# Swapping residues in an antibody against an ABC transporter permease

The target is an ABC transporter permease: MLVNDPAAAHWPFDPSRLDLALEFRRRPRGPHGDALQKLLHRMRWAGDPAEEGRWILVVVEPNRRWMLAQLPRHRGQPVRTLPNQVFTSLAEAEWEIFKRRWAALAGAPLPEEIAGGGAGT

The starting antibody Fv, numbered sequentially along each chain: VH: EVQLVQSGAEVKKPGSSVKVSCKASGYTFTLHYIHWVRQAPGQGLEWIGEISPFSGDTKYNQKFKDRATLTVDKSTSTAYMELSSLRSEDTAVYYCARETDDRDTLALGVWGQGTLVTVSS VL: DIQMTQSPSSVSASVGDRVTITCKASQSISGKLAWYQQKPGKSPKLLIYKTGNLESGVPSRFSDSGSGTDFTLTISSLQPEDFATYFCQQADKDTDTFGGGTKVEIK

This is the structural model for those sequences.
């Protein structure tokens, strides 16, 4: 559940800006325009849903395999791994995290026209 | 069928400007970046710049930054490239091109037919 | 800026020959290199993107490989329609750059 967040007042989210998702997908390491920089800042600070924890990547094999996981909100809770979400491309792993953060903010996933075509590559 | 259809050949004098059009069809115009590339006679390909048809945001090759202007008209699904202060060395075929459906690359999957611009006194 | 150096600038070959074209980047790049074919008077045509990804409709005799700075395009058995100029492109980083081209012509 996303509660009222001070970042929301400073970095408002606009789900109609599908071009920002396109921009990130094309150049995930930048350079990024001002609007995408603000969105990425919102995603990092507004965070992932509090109940589920922060999305992170666990290195399974250095420079070869990354597994999606969640760093729990409360100290002492174990990292929740997603063994079915293993990537051989860091860019693909980062795209998956972006899609999940978008869906949390928008309340709906990115349209397939933007989200498709990259899974499992 | 995805197509990019460009305006016809032009003959220009040094010091003038040229504006080449690129009419897109067969896809969602606002969700694919358009690039401009030129090729002088007998020479290789030279990247001029790119534009987001969604936002109008541009990026230019530094060589052309002060003379090239990329714009779009969403209502007609048309991209434009204007080059000012023309010189004889600007004589070339100018191409518009669209990025592939694989959004994890900047590769150019669809090309216009090209527009020959001849600059002579 | 990253420079893309193609070699050779031209190659003479016969139908059925194996042809290899090299593209070298001035700095290490990702595997998001692309290859294009251009016939005289025509627009470039995308053959391969993201090293190893064959564009739809491109014959399987075209392949590529490479990583870091060194990339190759291979035509395993040259056909009459393959006589053309080939370009590589860095299709990833901040500056899009093309190689100088390689003309494949009949021996």
């Amino acid at each position: 559940m996303l509660v009222n967040d001070p970042a929301a007042a400073h970095w408002p989210f606009d789900p109609s800006r599908l071009d920002l998702a396109l921009e990130f997908r094309r150049r995930p390491r930048g350079p990024h325009g001002d609007a995408l920089q603000k969105l990425l800042h919102r995603m990092r600070w507004a965070g992932d849903p509090a109940e589920e924890g922060r999305w992170i990547l666990v290195v399974v094999e250095p420079n070869r395999r990354w597994m999606l996981a969640q760093l729990p909100r409360h100290r002492g809770q174990p990292v929740r791994t997603l063994p079915n979400q293993v990537f051989t491309s860091l860019a693909e792993a980062e795209w998956e995290i972006f899609k999940r953060r978008w869906a949390a903010l928008a309340g709906a996933p990115l349209p397939e026209e933007i989200a498709g075509g990259g899974a499992g590559t | 069928e995805v197509q990019l259809v460009q305006s016809g050949a032009e003959v220009k004098k040094p010091g003038s400007s040229v504006k080449v059009s690129c009419k897109a069809s067969g896809y969602t115009f606002t969700l694919h970046y358009i690039h401009w590339v030129r090729q002088a006679p007998g020479q290789g390909l030279e990247w001029i710049g790119e534009i987001s048809p969604f936002s109008g945001d541009t990026k230019y090759n530094q060589k052309f930054k002060d003379r090239a202007t990329l714009t779009v008209d969403k209502s007609t699904s048309t991209a434009y490239m204007e080059l000012s202060s023309l010189r004889s060395e600007d004589t070339a075929v100018y191409y518009c091109a669209r990025e592939t459906d694989d959004r994890d690359t900047l590769a150019l999957g669809v090309w216009g037919q090209g527009t020959l611009v001849t600059v002579s006194s | 800026d990253i420079q893309m150096t193609q070699s050779p600038s031209s190659v003479s070959a016969s139908v059925g020959d194996r042809v290899t074209i090299t593209c070298k980047a001035s700095q290490s790049i990702s595997g998001k290199l692309a290859w294009y074919q251009q016939k005289p008077g025509k627009s470039p045509k995308l053959l391969i993107y993201k090293t190893g990804n064959l564009e739809s409709g491109v014959p399987s005799r075209f392949s590529d490989s490479g990583s870091g700075t060194d990339f190759t395009l291979t035509i395993s058995s040259l056909q009459p329609e393959d006589f053309a100029t080939y370009f590589c492109q860095q299709a990833d980083k901040d500056t899009d750059t093309f190689g100088g081209g390689t003309k494949v012509e009949i021996k």

All structures and binding changes here are computed predictions, not measurements.

## Round 1: VH Pro103

Would proline in place of VH Arg103 outcompete the starting design, our first baseline? No, it is predicted to lose badly. The arginine rests against target Leu22 and hydrogen-bonds to the backbone of target Glu113. Proline cannot donate that bond, which may be why no reliable binding pose emerges.

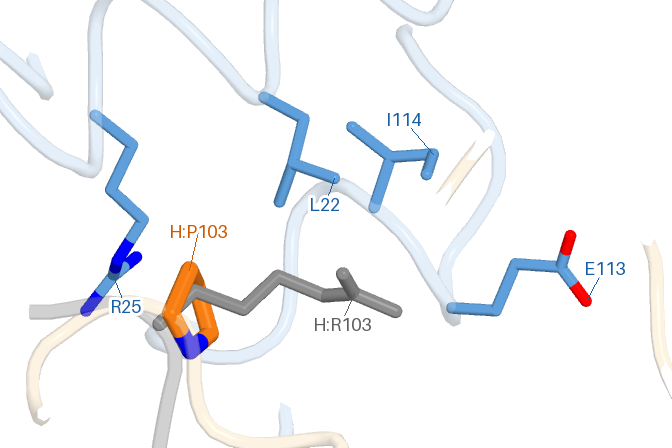
Proline (orange) replaces VH Arg103 (gray) near target Leu22 and Glu113 (blue). In every panel, a dashed line is a polar contact in that particular model; the description keeps to bonds found in a majority of the models.

## Round 2: VH Thr31 and Asp103

With threonine in place of VH Leu31 and aspartate in place of VH Arg103, do we lose affinity? Yes, predicted affinity falls sharply. Leu31 normally lies against target Glu113 and Ile114, so both swaps disturb contacts around Glu113. The variant cannot be placed with confidence, and neither swap can be blamed alone.

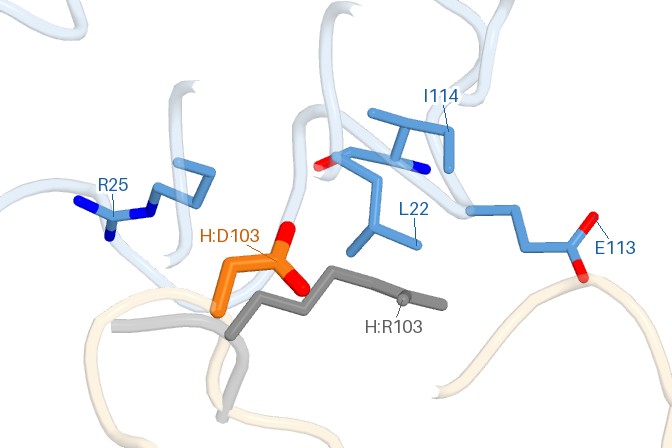
Aspartate replaces VH Arg103, overlaid on the earlier pose near target Leu22 and Glu113.

## Round 3: VH Ile31

Would isoleucine in place of VH Leu31 strengthen the grip? No, the modelled grip weakens. Isoleucine still meets target Glu113 and Ile114 and even adds Leu22, so the contacts don't explain the loss.

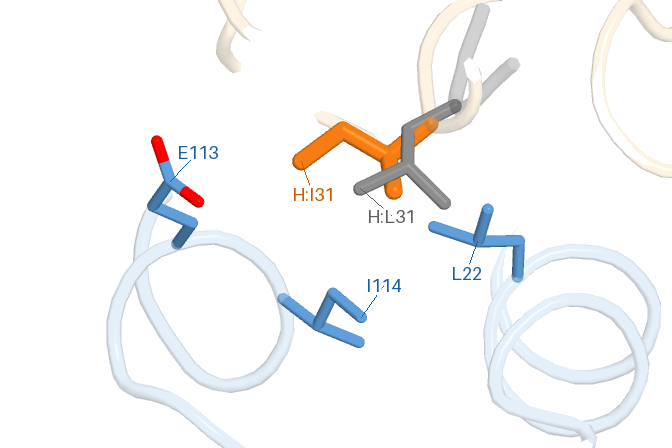
Isoleucine replaces VH Leu31 beside target Leu22, Glu113 and Ile114.

## Round 4: VH Gly104 and Glu106

Do glycine in place of VH Asp104 and glutamate in place of VH Leu106 bring a gain in affinity? Yes, predicted affinity improves, and both CDR-H3 swaps join the baseline.

Glutamate keeps leucine's packing against target Arg26 and adds salt bridges to Arg26 and Arg27. Glycine gives up aspartate's salt bridge to target Arg25 but removes a negative charge near target Glu92, which now pairs with VL Lys50. Better charge matching plausibly helps, though either swap could be responsible.

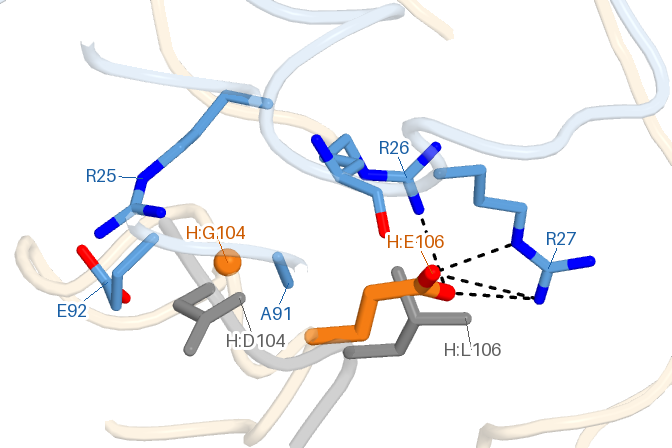
Glycine and glutamate replace VH Asp104 and Leu106 near target Arg25, Arg26, Arg27 and Glu92.

## Round 5: VH Leu52 and Gly101, VL Gln55

Would a variant with leucine in place of VH Ser52, glycine in place of VH Asp101 and glutamine in place of VL Glu55 outcompete the baseline? Yes, it is expected to, and all three carry forward.

None of the old residues touches the target consistently. Now Leu52 nestles against target Asp19 and Leu22, and the Gly101 backbone hydrogen-bonds to target Arg25, while Gln55 still makes no lasting contact. The pose also shifts: VH Arg103 leaves target Leu22 and Glu113 for Arg25. The VH swaps seem the likelier contributors, but neither is tested alone.

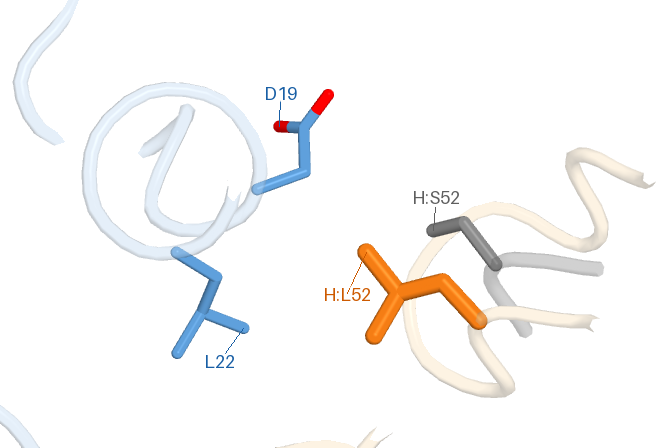
Leucine replaces VH Ser52 beside target Asp19 and Leu22.

## Round 6: VH Ile31 and Ile54, VL Tyr92

If we put isoleucine in place of both VH Leu31 and VH Phe54, and tyrosine in place of VL Asp92, do we lose affinity? Yes, the predicted loss is large. Both isoleucines keep their predecessors' partners, and tyrosine only grazes target Arg27 and Pro31. VH Gly101 loses its bond to target Arg25, which may explain part of the drop.

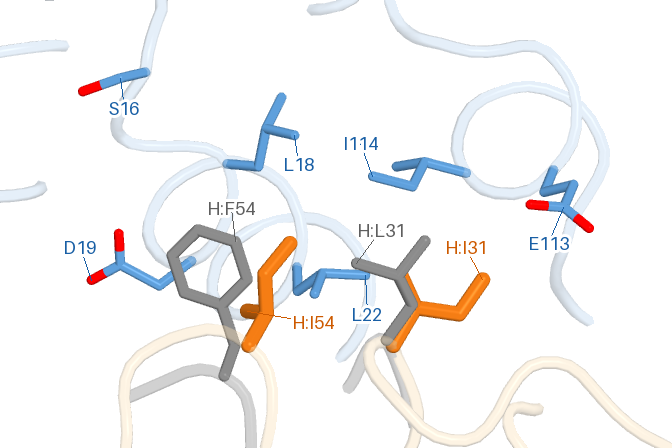
Isoleucines replace VH Leu31 and Phe54 near target Leu18, Asp19, Leu22 and Ile114.

## Round 7: VH Thr32, Asp105 and Tyr106

Would threonine in place of VH His32, aspartate in place of VH Thr105 and tyrosine in place of VH Glu106 tighten binding? No, modelled binding is far weaker. Position 32 stays out of steady contact, and 105 keeps its backbone bond to target Arg26. The likeliest cause is tyrosine, which forfeits glutamate's salt bridges to target Arg26 and Arg27.

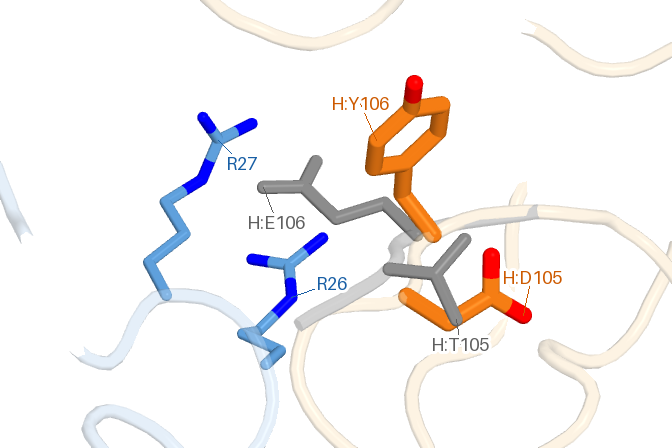
Aspartate and tyrosine replace VH Thr105 and Glu106 near target Arg26 and Arg27.

## Round 8: VH Leu104

Is leucine in place of VH Gly104 an affinity-raising swap? No, it reduces predicted affinity. Glycine's backbone bonds to that of target Arg25, whereas leucine merely brushes target Glu92. Neighbouring VH Thr105 also loses its backbone bond to target Arg26, suggesting that bulk here keeps the loop from settling.

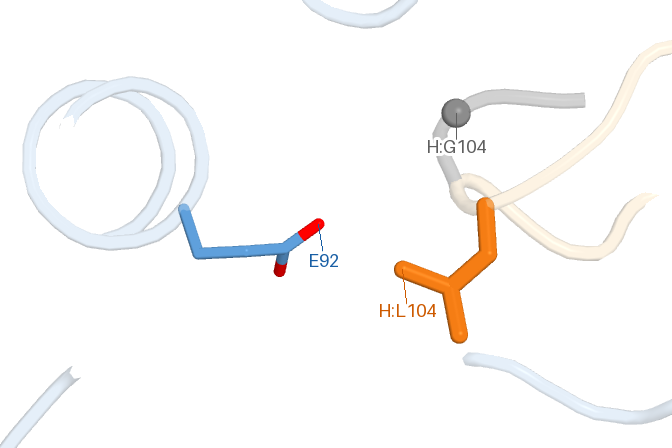
Leucine replaces VH Gly104 near target Glu92, with the old binder overlaid on the new pose.

## Round 9: VH His102

Would histidine in place of VH Asp102 beat the baseline? Probably not: the predictions are evenly matched, so aspartate stays. Aspartate only skims target Arg25, and histidine only skims target Gly117, so little seems to depend on this side chain.

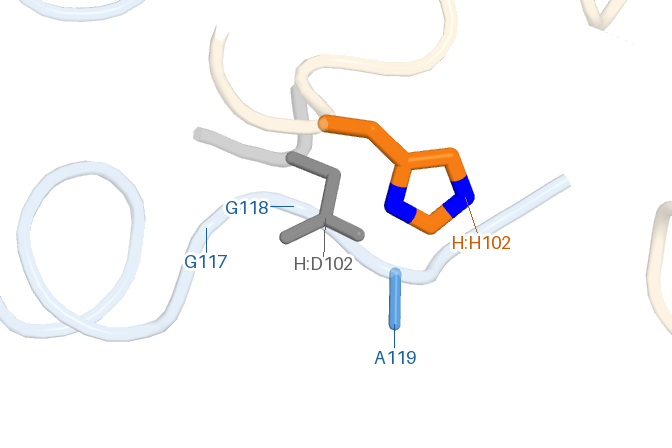
Histidine replaces VH Asp102 near target Gly117, Gly118 and Ala119.

## Round 10: VH Tyr28, Arg52 and Ser102

Do we lose affinity with tyrosine in place of VH Thr28, arginine in place of VH Leu52 and serine in place of VH Asp102? Yes, predicted affinity plunges, leaving no trustworthy pose. Thr28 normally hydrogen-bonds to target Glu113, and Leu52 sits against target Asp19 and Leu22. Larger side chains could spoil either fit.

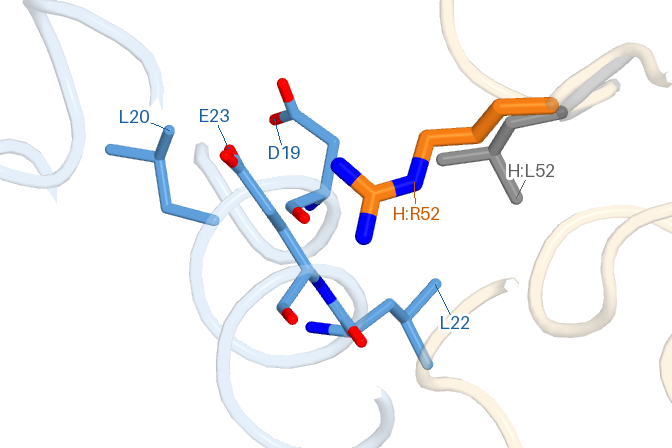
Arginine replaces VH Leu52, overlaid on the earlier pose near target Asp19, Leu22 and Glu23.

## Round 11: VH Pro103

Would proline in place of VH Arg103 strengthen the current baseline's grip? Yes, modelled binding strengthens, and proline is kept. Like the arginine, it lies against target Arg25, Glu92 and Trp95, and it adds Ala91. Meanwhile VH His32 gains a hydrogen bond to target Glu113.

This same swap fares badly in round 1, but arginine has since given up its bond to target Glu113. With that bond no longer at stake, and glycines now nearby in the loop, a compact ring may be the better fit.

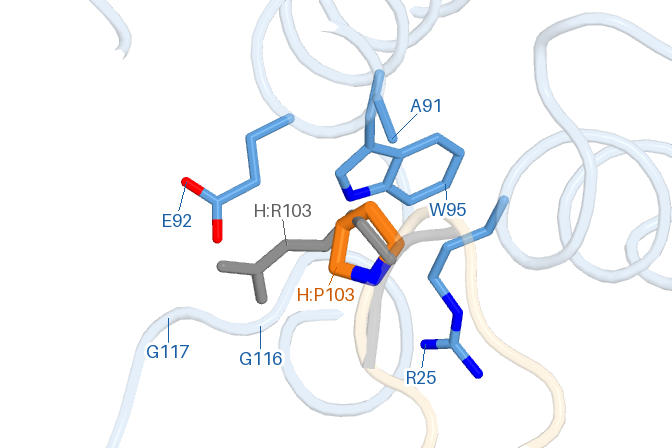
Proline replaces VH Arg103 beside target Arg25, Ala91, Glu92 and Trp95.

## Round 12: VH Asp50, Ile54 and Ser104

Is there affinity to gain from aspartate in place of VH Glu50, isoleucine in place of VH Phe54 and serine in place of VH Gly104? No, computed affinity drops steeply. Aspartate preserves the salt bridge to target Arg26, but isoleucine loses touch with target Leu18. Positions 101 and 104 both lose their backbone bonds to target Arg25, and a new salt bridge from VH Asp102 to that arginine apparently cannot compensate.

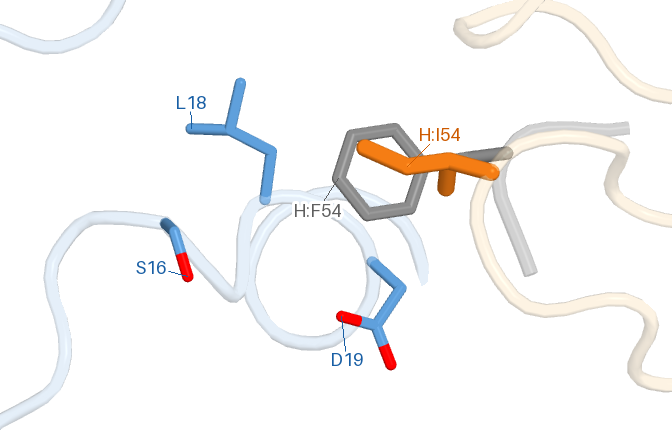
Isoleucine replaces VH Phe54 near target Ser16, Leu18 and Asp19.

## Round 13: VH Phe32

Would phenylalanine in place of VH His32 outcompete the baseline? Probably not: they are predicted to bind about equally, and histidine stays. A hydrogen bond to target Glu113 gives way to packing against the same residue, seemingly an even trade.

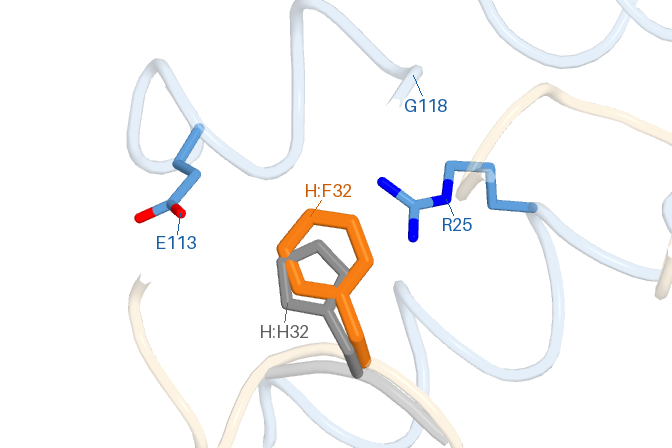
Phenylalanine replaces VH His32 near target Arg25 and Glu113.

## Round 14: VH Asp101 and Val103, VL Ser93

Does it cost affinity to put aspartate in place of VH Gly101, valine in place of VH Pro103 and serine in place of VL Lys93? Yes, the predicted cost is heavy. The pose shifts, and valine meets target Arg25 and Ile114 but leaves the Trp95 patch. Backbone bonds from VH 101, 104 and 105 and VL 93 to target Arg25, Arg26 and Arg27 disappear, a plausible cause that can't be pinned on one swap.

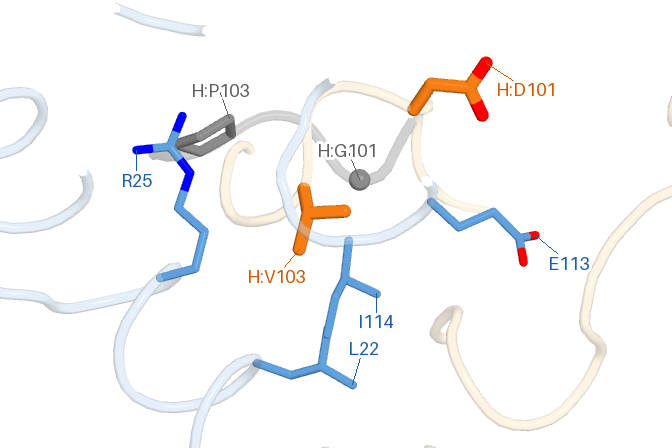
Aspartate and valine replace VH Gly101 and Pro103 near target Arg25, Glu113 and Ile114, with the old binder overlaid on the new pose.

## Round 15: VH Gln105

Would glutamine in place of VH Thr105 firm up the grip? No, predicted binding stays roughly level, so threonine remains. The backbone bond to target Arg26 fades to a light touch, perhaps offset by a new hydrogen bond from VH Asp102 to the backbone of target Gly118.

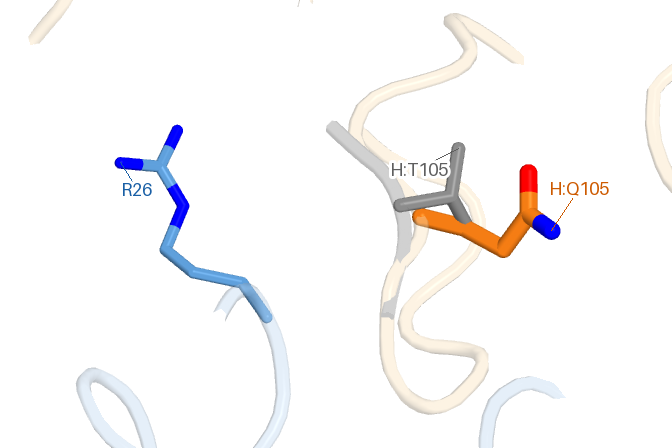
Glutamine replaces VH Thr105 beside target Arg26.

## What this target wants

The best design comes from round 11 and is predicted to bind far better than the start. It carries VH Leu52, Gly101, Pro103, Gly104 and Glu106, plus VL Gln55: VH: EVQLVQSGAEVKKPGSSVKVSCKASGYTFTLHYIHWVRQAPGQGLEWIGEILPFSGDTKYNQKFKDRATLTVDKSTSTAYMELSSLRSEDTAVYYCARETGDPGTEALGVWGQGTLVTVSS VL: DIQMTQSPSSVSASVGDRVTITCKASQSISGKLAWYQQKPGKSPKLLIYKTGNLQSGVPSRFSDSGSGTDFTLTISSLQPEDFATYFCQQADKDTDTFGGGTKVEIK

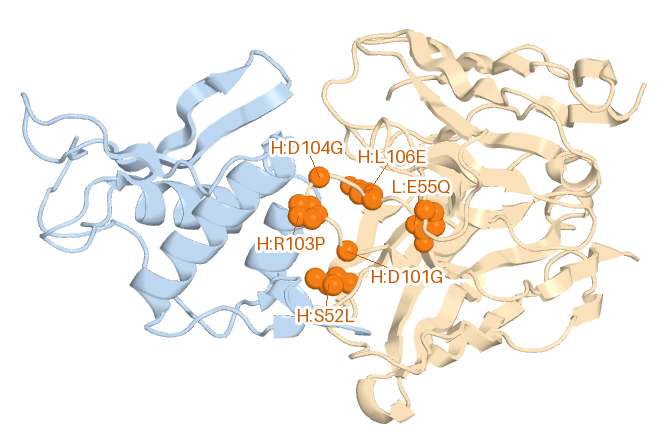
The final complex shows the target in pale blue, the binder in pale orange and the changed side chains as orange spheres.

The predictions favor a binder built around target Arg25, Arg26 and Arg27. Acidic side chains at VH 50, 99 and 106 pair with Arg26, and Glu106 also reaches Arg27. Backbone hydrogen bonds from CDR-H3 and CDR-L3 hold the same stretch, with glycine favored at VH 104 and, less certainly, at 101.

Around that core, they favor nonpolar packing: VH Leu52 and Phe54 on the target helix bearing Leu18, Asp19 and Leu22, and VH Leu31 on target Ile114, next to the bond from VH Thr28 to target Glu113. Proline at VH 103 suits the target's Trp95 patch, but only in the remodelled interface. VH 32, 102 and 105 each tolerate the single swap tried.

The predictions argue against isoleucine at VH 31 and bulk at VH 104. On the weaker evidence of combined swaps, they also discourage arginine at VH 52, isoleucine at VH 54 and giving up the acid at VH 106.